# Reading the interface between a minibinder and acetolactate synthase

The target was acetolactate synthase from Roseobacteraceae, possibly a single domain of it: MLALTSPALAVDVPSGQPVELQEVLVDNLGTETWLRFRFIAPRIAREWGEIGFADAEPDMVHLCETLALPYIAEYGLKGEVIVISLADRATEFGVADPDATQFFEAYRPVDNTCIWEGL

The starting minibinder had 69 residues: MRPTMIIRVELSGRRVAIVLYDDDSLRVFLLKPGSEGPADGELLTLTPAERAESYRHVNSLFNIEVEEQ

This is the structural model for those sequences.
């Protein structure tokens, strides 16, 4: 797995919540490569409820289209799926953290858009 | 119980939100048209196959092994 990261930079999103990029991972899964863009968003809902995920979904699409797609083009990355994740605190990828809350969405890039795949 | 992971997937032809909790238990909510999260969703009763599939989705997206409850 190849990790690519930038300094912790704030990124503008539609909800106005604070979001910063933690790291970018190139995850080769054999038949597919998944490009994982991991963000920290300390204000996402910590408990199950009608807000939080639904409010964050436009932010994740926005991050995919305005940050991930340009990043992929700039660095010449190859992948079939873009995974956007928000975590309410910094977490280690692949390590369960019962104190953290994370939202995940997987998209397929089509032209300059990110299309929800449903897995 | 506190949610640790929320994902949106398709399960048996239905749009659902899968919610993993801090005790590794899992609930699945049917997403209503126009809803992107579990808040308004109907809690589903899963078949054993659907439950196993739900854990596979969680493990795939997070790249870990959460044992089915």
């Amino acid at each position: 797995m190849l990790a690519l990261t930038s300094p912790a930079l704030a990124v503008d999103v539609p909800s106005g919540q604070p979001v910063e990029l933690q790291e970018v991972l190139v995850d080769n899964l054999g038949t597919e490569t998944w490009l994982r863009f991991r963000f920290i968003a300390p204000r996402i809902a910590r408990e199950w409820g009608e807000i939080g995920f639904a409010d964050a979904e436009p932010d994740m699409v926005h991050l995919c289209e305005t940050l991930a797609l340009p990043y992929i083009a700039e660095y010449g990355l190859k992948g079939e799926v873009i995974v956007i994740s928000l975590a309410d605190r910094a977490t280690e990828f692949g390590v369960a953290d019962p104190d953290a809350t994370q939202f995940f969405e997987a998209y397929r890039p089509v032209d300059n858009t990110c299309i929800w795949e449903g897995l | 119980m506190r949610p640790t992971m929320i994902i949106r997937v398709e399960l048996s032809g239905r749009r659902v939100a899968i919610v993993l909790y801090d005790d590794d238990s899992l609930r699945v909510f049917l997403l209503k048209p126009g809803s992107e999260g579990p808040a308004d969703g109907e809690l589903l009763t899963l078949t054993p196959a659907e439950r196993a599939e739900s854990y596979r989705h969680v493990n795939s997206l997070f790249n870990i092994e959460v044992e089915e409850q």

All structures here were predicted, and every verdict on binding came from scoring their interfaces, not from measurement.

The binder's first strand paired with the backbone of target Q102 and F104. Along it, M5 and I7 lay against target F104, I6 met target F53 and F103, and R8 formed salt bridges with target E57 and E105. The end of the binder's helix and the following loop, positions 60–64, covered target W34, R36, F104 and the F93–A96 loop.

Each mutant was built on the reference, the best design so far, and compared with it. Residues belong to the binder unless marked as the target's.

## 1. I7→L + F29→H

This mutant ranked about level with the starting design. I7 had rested against target F104, whereas its isomer leucine only grazed the ring. Position 29, in the third strand, made no lasting target contact with either side chain.

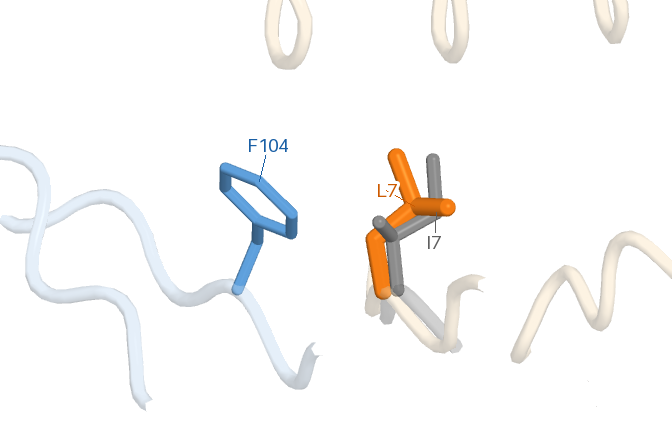
I7→L beside target F104, with the old side chain gray, the new one orange and the target residue blue. In every panel, a dashed line is a polar contact in that particular model; the text follows the consensus of the predictions, so the two can differ.

## 2. R2→K + V9→I

The modelled interaction was essentially unchanged. Lysine kept the positive charge but lost R2's hydrogen bonds to the backbone of target P98 and D99, while I9 gave up valine's contact with target L119. Those contacts appeared dispensable.

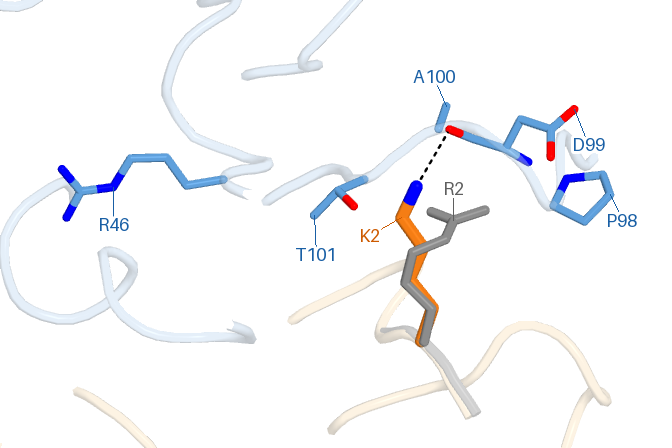
R2→K near target R46 and P98–T101.

## 3. R2→E + E36→D

The pair scored below the reference. The mutant could not be placed reliably on the target, so its contacts offered no explanation. Reversing the charge beside target D99 may have caused repulsion, but shortening E36, which had touched target A54 and E57, could also have contributed.

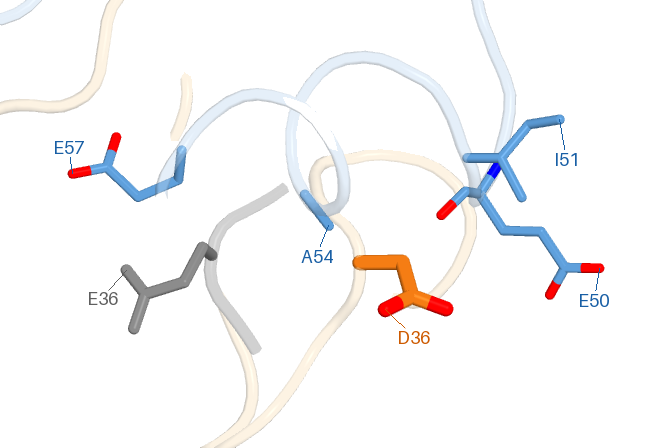
E36→D near target A54 and E57, with the mutant laid onto the reference pose.

## 4. I7→R + I64→T

Together these mutations were computed to be unfavorable, and no trustworthy binding arrangement emerged. I7 had lain against target F104, and I64 against target G94. Replacing these hydrophobic side chains with a charged and a polar one plausibly made burial costlier, though their effects could not be separated.

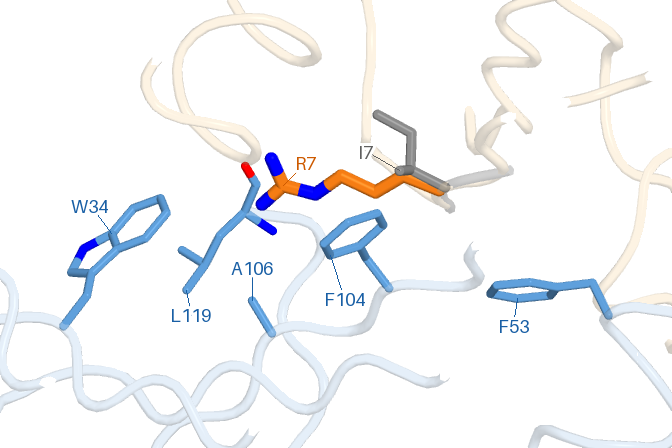
I7→R among target W34, F104 and A106.

## 5. S60→M + F62→S

The modelled interaction became much stronger, and this mutant became the reference. M60 kept the backbone hydrogen bond to target R36 and added nonpolar packing against target W34. F62 had touched target V95, A96, Q102 and F104; serine retained only F104.

Nearby, I64 gained target A96, suggesting that removing the bulky ring let the loop settle. The gain came despite V9 losing its packing with target L119, and E36 with target A54 and E57. This pair alone could not show which mutation mattered more.

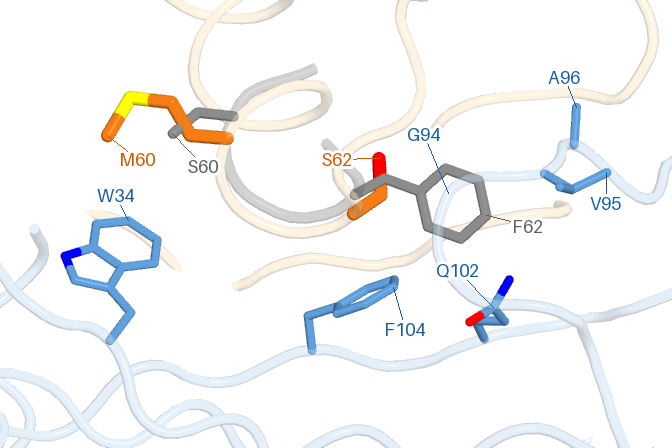
S60→M + F62→S with target W34, G94–A96, Q102 and F104.

## 6. M5→W

Tryptophan was predicted to destabilize the complex severely. It kept methionine's contact with target F104 and added target Q102, while H57 gained a hydrogen bond to the backbone of target L119. These additions did not explain the drop; perhaps the rigid ring fitted poorly where a flexible chain had sat.

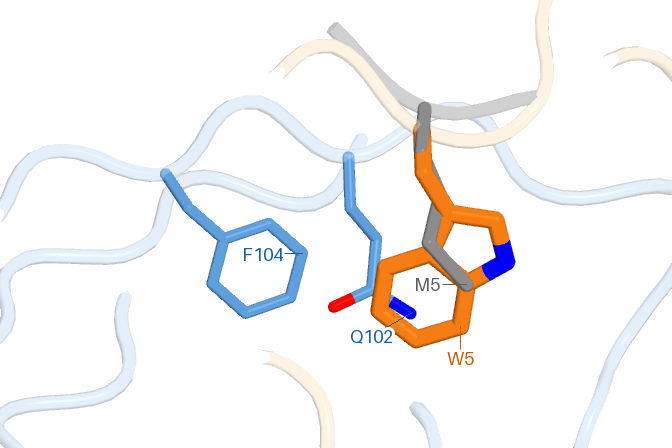
M5→W against target Q102 and F104.

## 7. E36→I + N63→Y

The ranking hardly moved. I36 removed a negative charge near target D55 and touched target A54 and E57. Y63 kept asparagine's contact with target F93, reached target M1 and hydrogen-bonded to target D27. The broader footprint brought no predicted advantage.

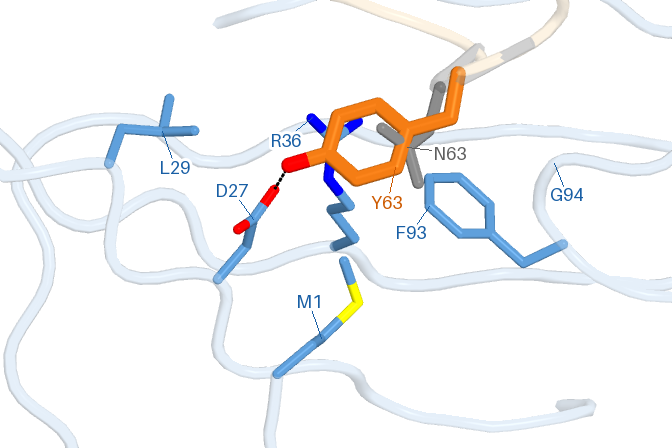
N63→Y with target M1, D27 and F93.

## 8. E36→Q

Glutamine scored on a par with the reference. It removed the like charge near target D55, leaned on target A54 and formed a backbone hydrogen bond with it. Any repulsion involving E36 therefore seemed minor.

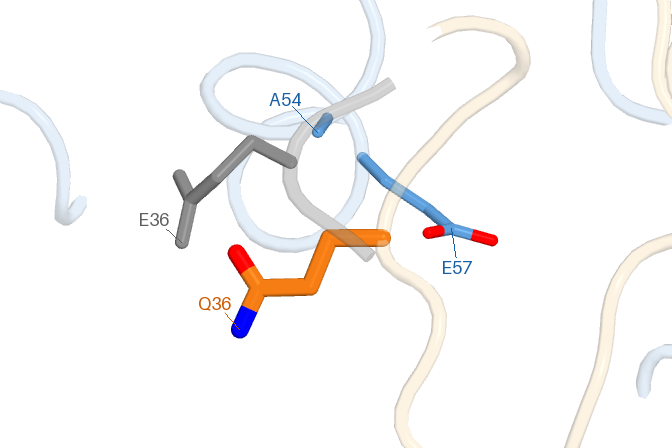
E36→Q near target A54 and E57, with the old binder laid onto the new pose.

## 9. R2→F + D22→I

This mutant ranked lower. R2 had hydrogen-bonded to target T101 and the backbone of target P98, whereas phenylalanine found no stable partner. I22 sat more fully against target P98 than aspartate had. Placing hydrophobic groups beside this largely polar loop may have carried a cost, but neither mutation was tested alone.

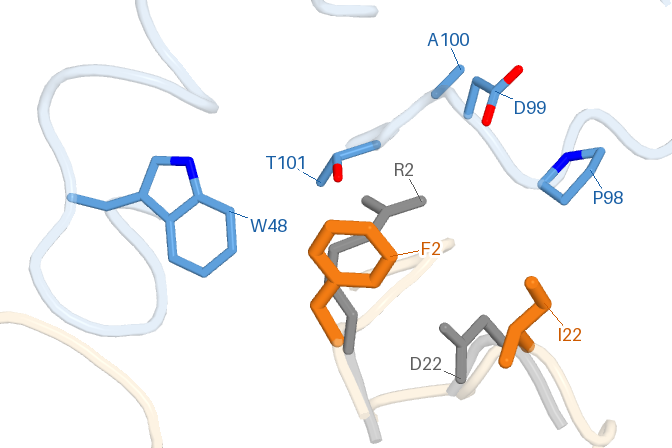
R2→F + D22→I near target W48 and P98–T101.

## 10. R8→Y + E36→L

The combination was computed to be neutral. Y8 gave up the salt bridges to target E57 and E105 but lay against the target's F53, M60 and E105. L36 formed backbone hydrogen bonds with target F53 and A54, and R15 picked up a salt bridge to target E57, possibly compensating.

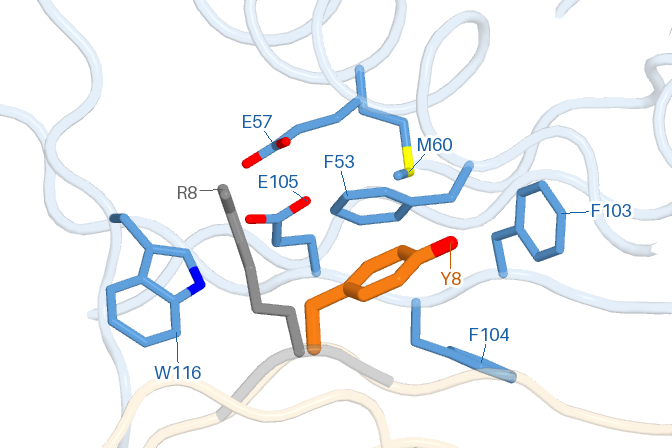
R8→Y among the target's F53, E57, M60, E105 and W116.

## 11. T4→R + M60→F

These mutations scored far below the reference. R4 preserved threonine's contacts with target P98 and Q102, and F60 kept methionine's while adding target L29. Elsewhere, E10 lost its backbone hydrogen bond to target G118, and E36 approached the like-charged target E57. Either larger side chain might have shifted the binder.

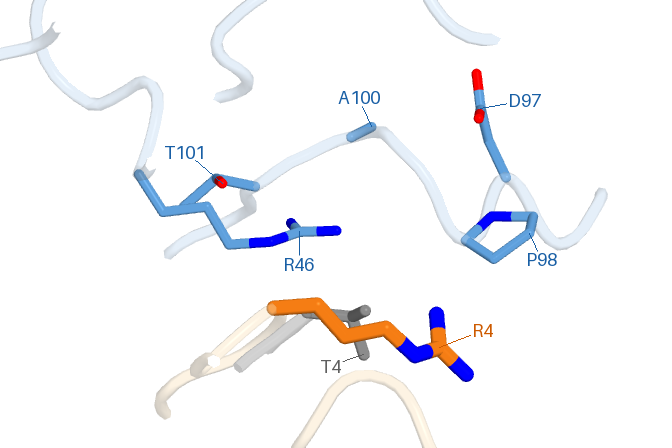
T4→R near target R46, D97 and P98.

## 12. I64→V

Valine left the modelled interaction about as strong as before. Like isoleucine, it covered target G94, V95 and A96, so a branched hydrophobic residue one carbon smaller appeared sufficient.

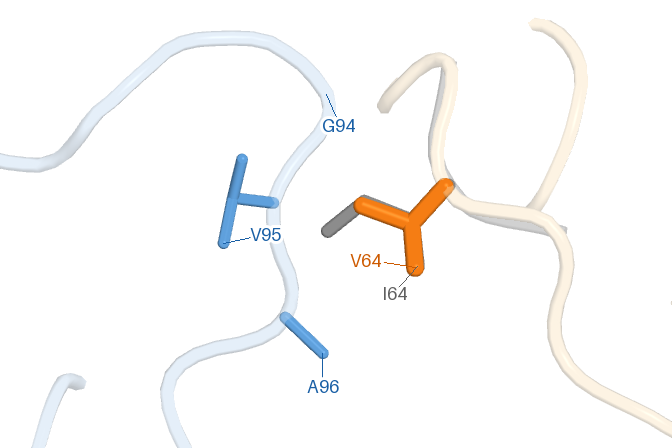
I64→V against target G94, V95 and A96.

## 13. R8→N + V9→Y

No clear change in stability was predicted. N8 replaced the salt bridges to target E57 and E105 with hydrogen bonds and still touched target F53 and W116, suggesting that charge was optional here. Y9 settled against target G118 and L119, while E10 lost its backbone bond to target G118.

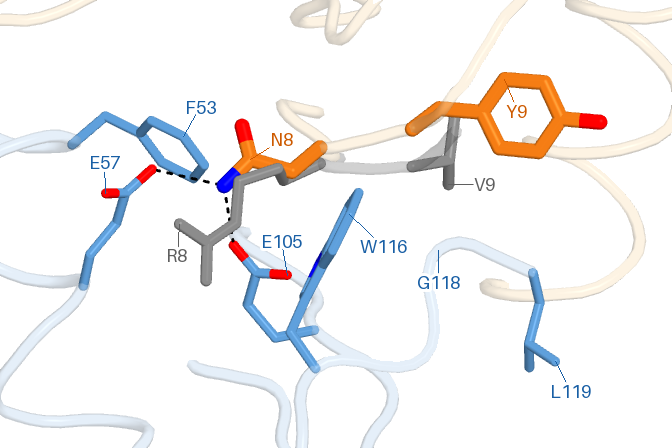
R8→N + V9→Y with target F53, E57, E105, W116, G118 and L119.

## 14. E10→R

Arginine ranked higher, and the mutant became the reference. Both side chains touched target G118, with the same backbone hydrogen bond, so contacts did not explain the gain. A positive charge may have better suited the neighborhood of acidic target E117.

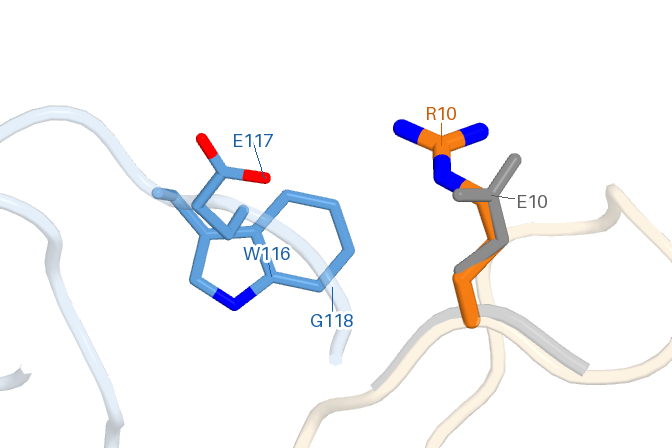
E10→R beside target W116, E117 and G118.

## 15. I7→M + N63→G

This pair was predicted to stabilize the complex greatly, and both mutations were carried forward. M7 lay against target F104 as isoleucine had. N63 had rested on target F93, whereas glycine only brushed target R36, F93 and G94. Methionine may have adapted better to the ring, or glycine may have eased the turn out of the helix; neither idea was tested separately.

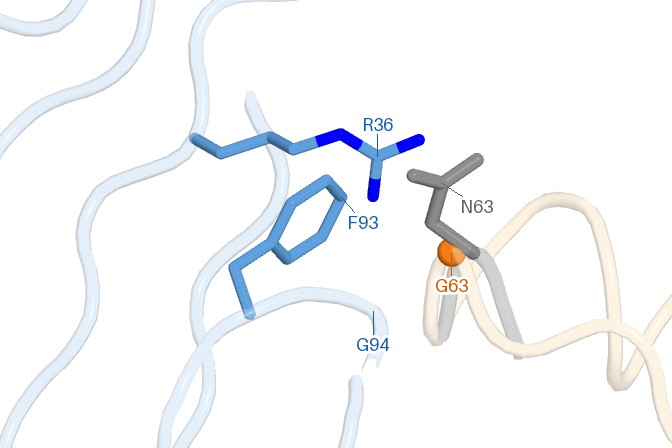
N63→G near target R36, F93 and G94.

## 16. R2→A + I64→V

The mutant roughly tied with the new reference. Alanine erased R2's salt bridge to target D88 and its hydrogen bonds along target P98–T101, while V64 preserved the contacts with target G94–A96. That polar network apparently added little, perhaps because water could satisfy the same groups.

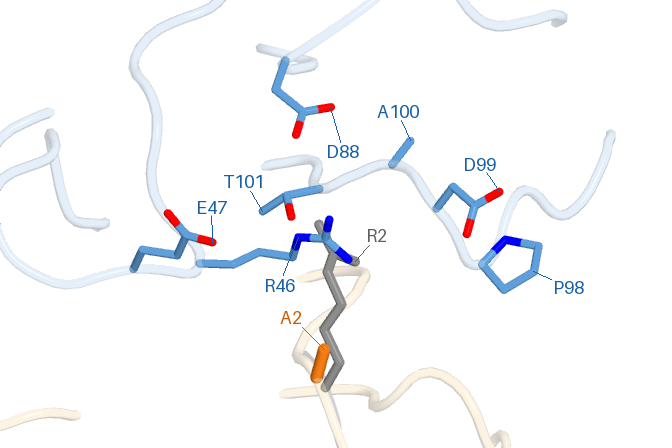
R2→A with target R46, D88 and P98–T101.

## 17. R2→M + R10→H

The computed effect was negligible. M2 traded arginine's polar network for packing against target R46. H10 lost the hydrogen bond to the backbone of target E117, but touched target W116 and G118 and paired with the latter's backbone. Arginine seemed replaceable at both positions.

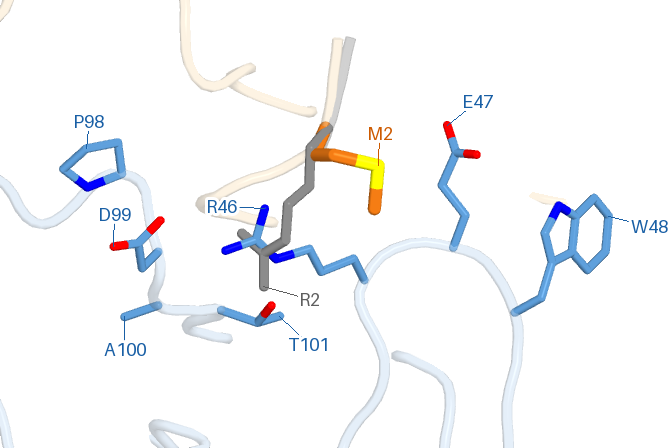
R2→M near target R46–W48 and P98–T101.

## 18. S62→L

With leucine, the modelled interaction became much weaker. L62 still touched target F104 and added a backbone hydrogen bond to target G94. However, M7 lost its contact with target F104, and R2 its bonds to the backbone of target D99 and A100. Leucine probably crowded the site, consistent with the earlier gain when F62→S accompanied S60→M.

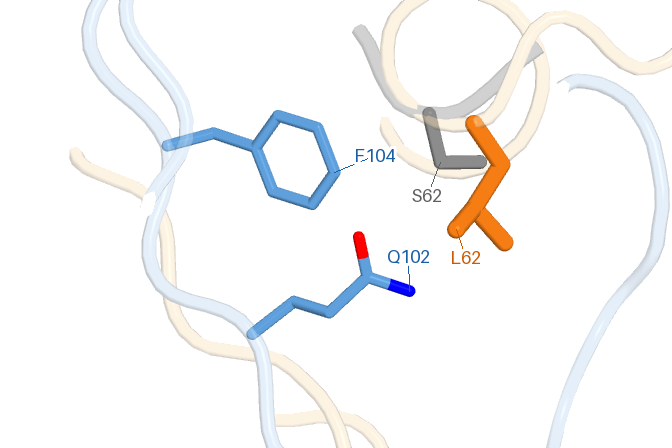
S62→L beside target Q102 and F104.

## 19. I6→Y

Tyrosine ranked alongside the reference and was not retained. It preserved isoleucine's packing with target F53 and F103 and the backbone pairing with target Q102 and F104, although R2 lost some hydrogen bonds. This position appeared to have room for a ring.

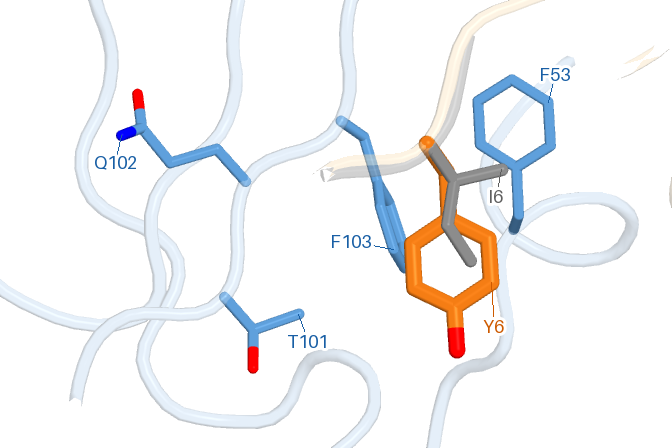
I6→Y with target F53 and T101–F103.

## The best design and what the predictions favor

Mutant 15 was the best overall and ranked far above the start, carrying I7→M + E10→R + S60→M + F62→S + N63→G.

Its sequence was: MRPTMIMRVRLSGRRVAIVLYDDDSLRVFLLKPGSEGPADGELLTLTPAERAESYRHVNMLSGIEVEEQ

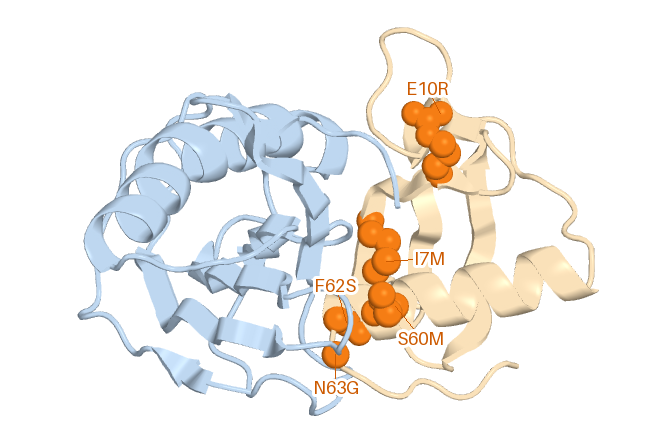
The final complex, with the target pale blue, the binder pale orange and side chains that differ from the start as orange spheres.

The predictions favor a binder strand paired through positions 4 and 6 with target Q102 and F104, and flexible hydrophobic side chains, such as methionine, at 5 and 7 against target F104. Position 6 accepts isoleucine or tyrosine. Position 8 packs against target F53 and E105 and need not be charged. At 10, arginine is preferred to glutamate, and histidine appears tolerable.

Around the helix end, they favor M60 against target W34, L61 against target F104, a small residue at 62, glycine at 63, and isoleucine or valine at 64. The support for M7, M60 and G63 comes only from paired mutations.

Bulk is the clearest thing to avoid, specifically tryptophan at 5 and leucine at 62. The pairs T4→R + M60→F, I7→R + I64→T, R2→E + E36→D and R2→F + D22→I were also disfavored, although positions 2 and 36 otherwise tolerated varied residues. Overall, predicted binding seems to depend more on fit around target F104 than on adding contacts.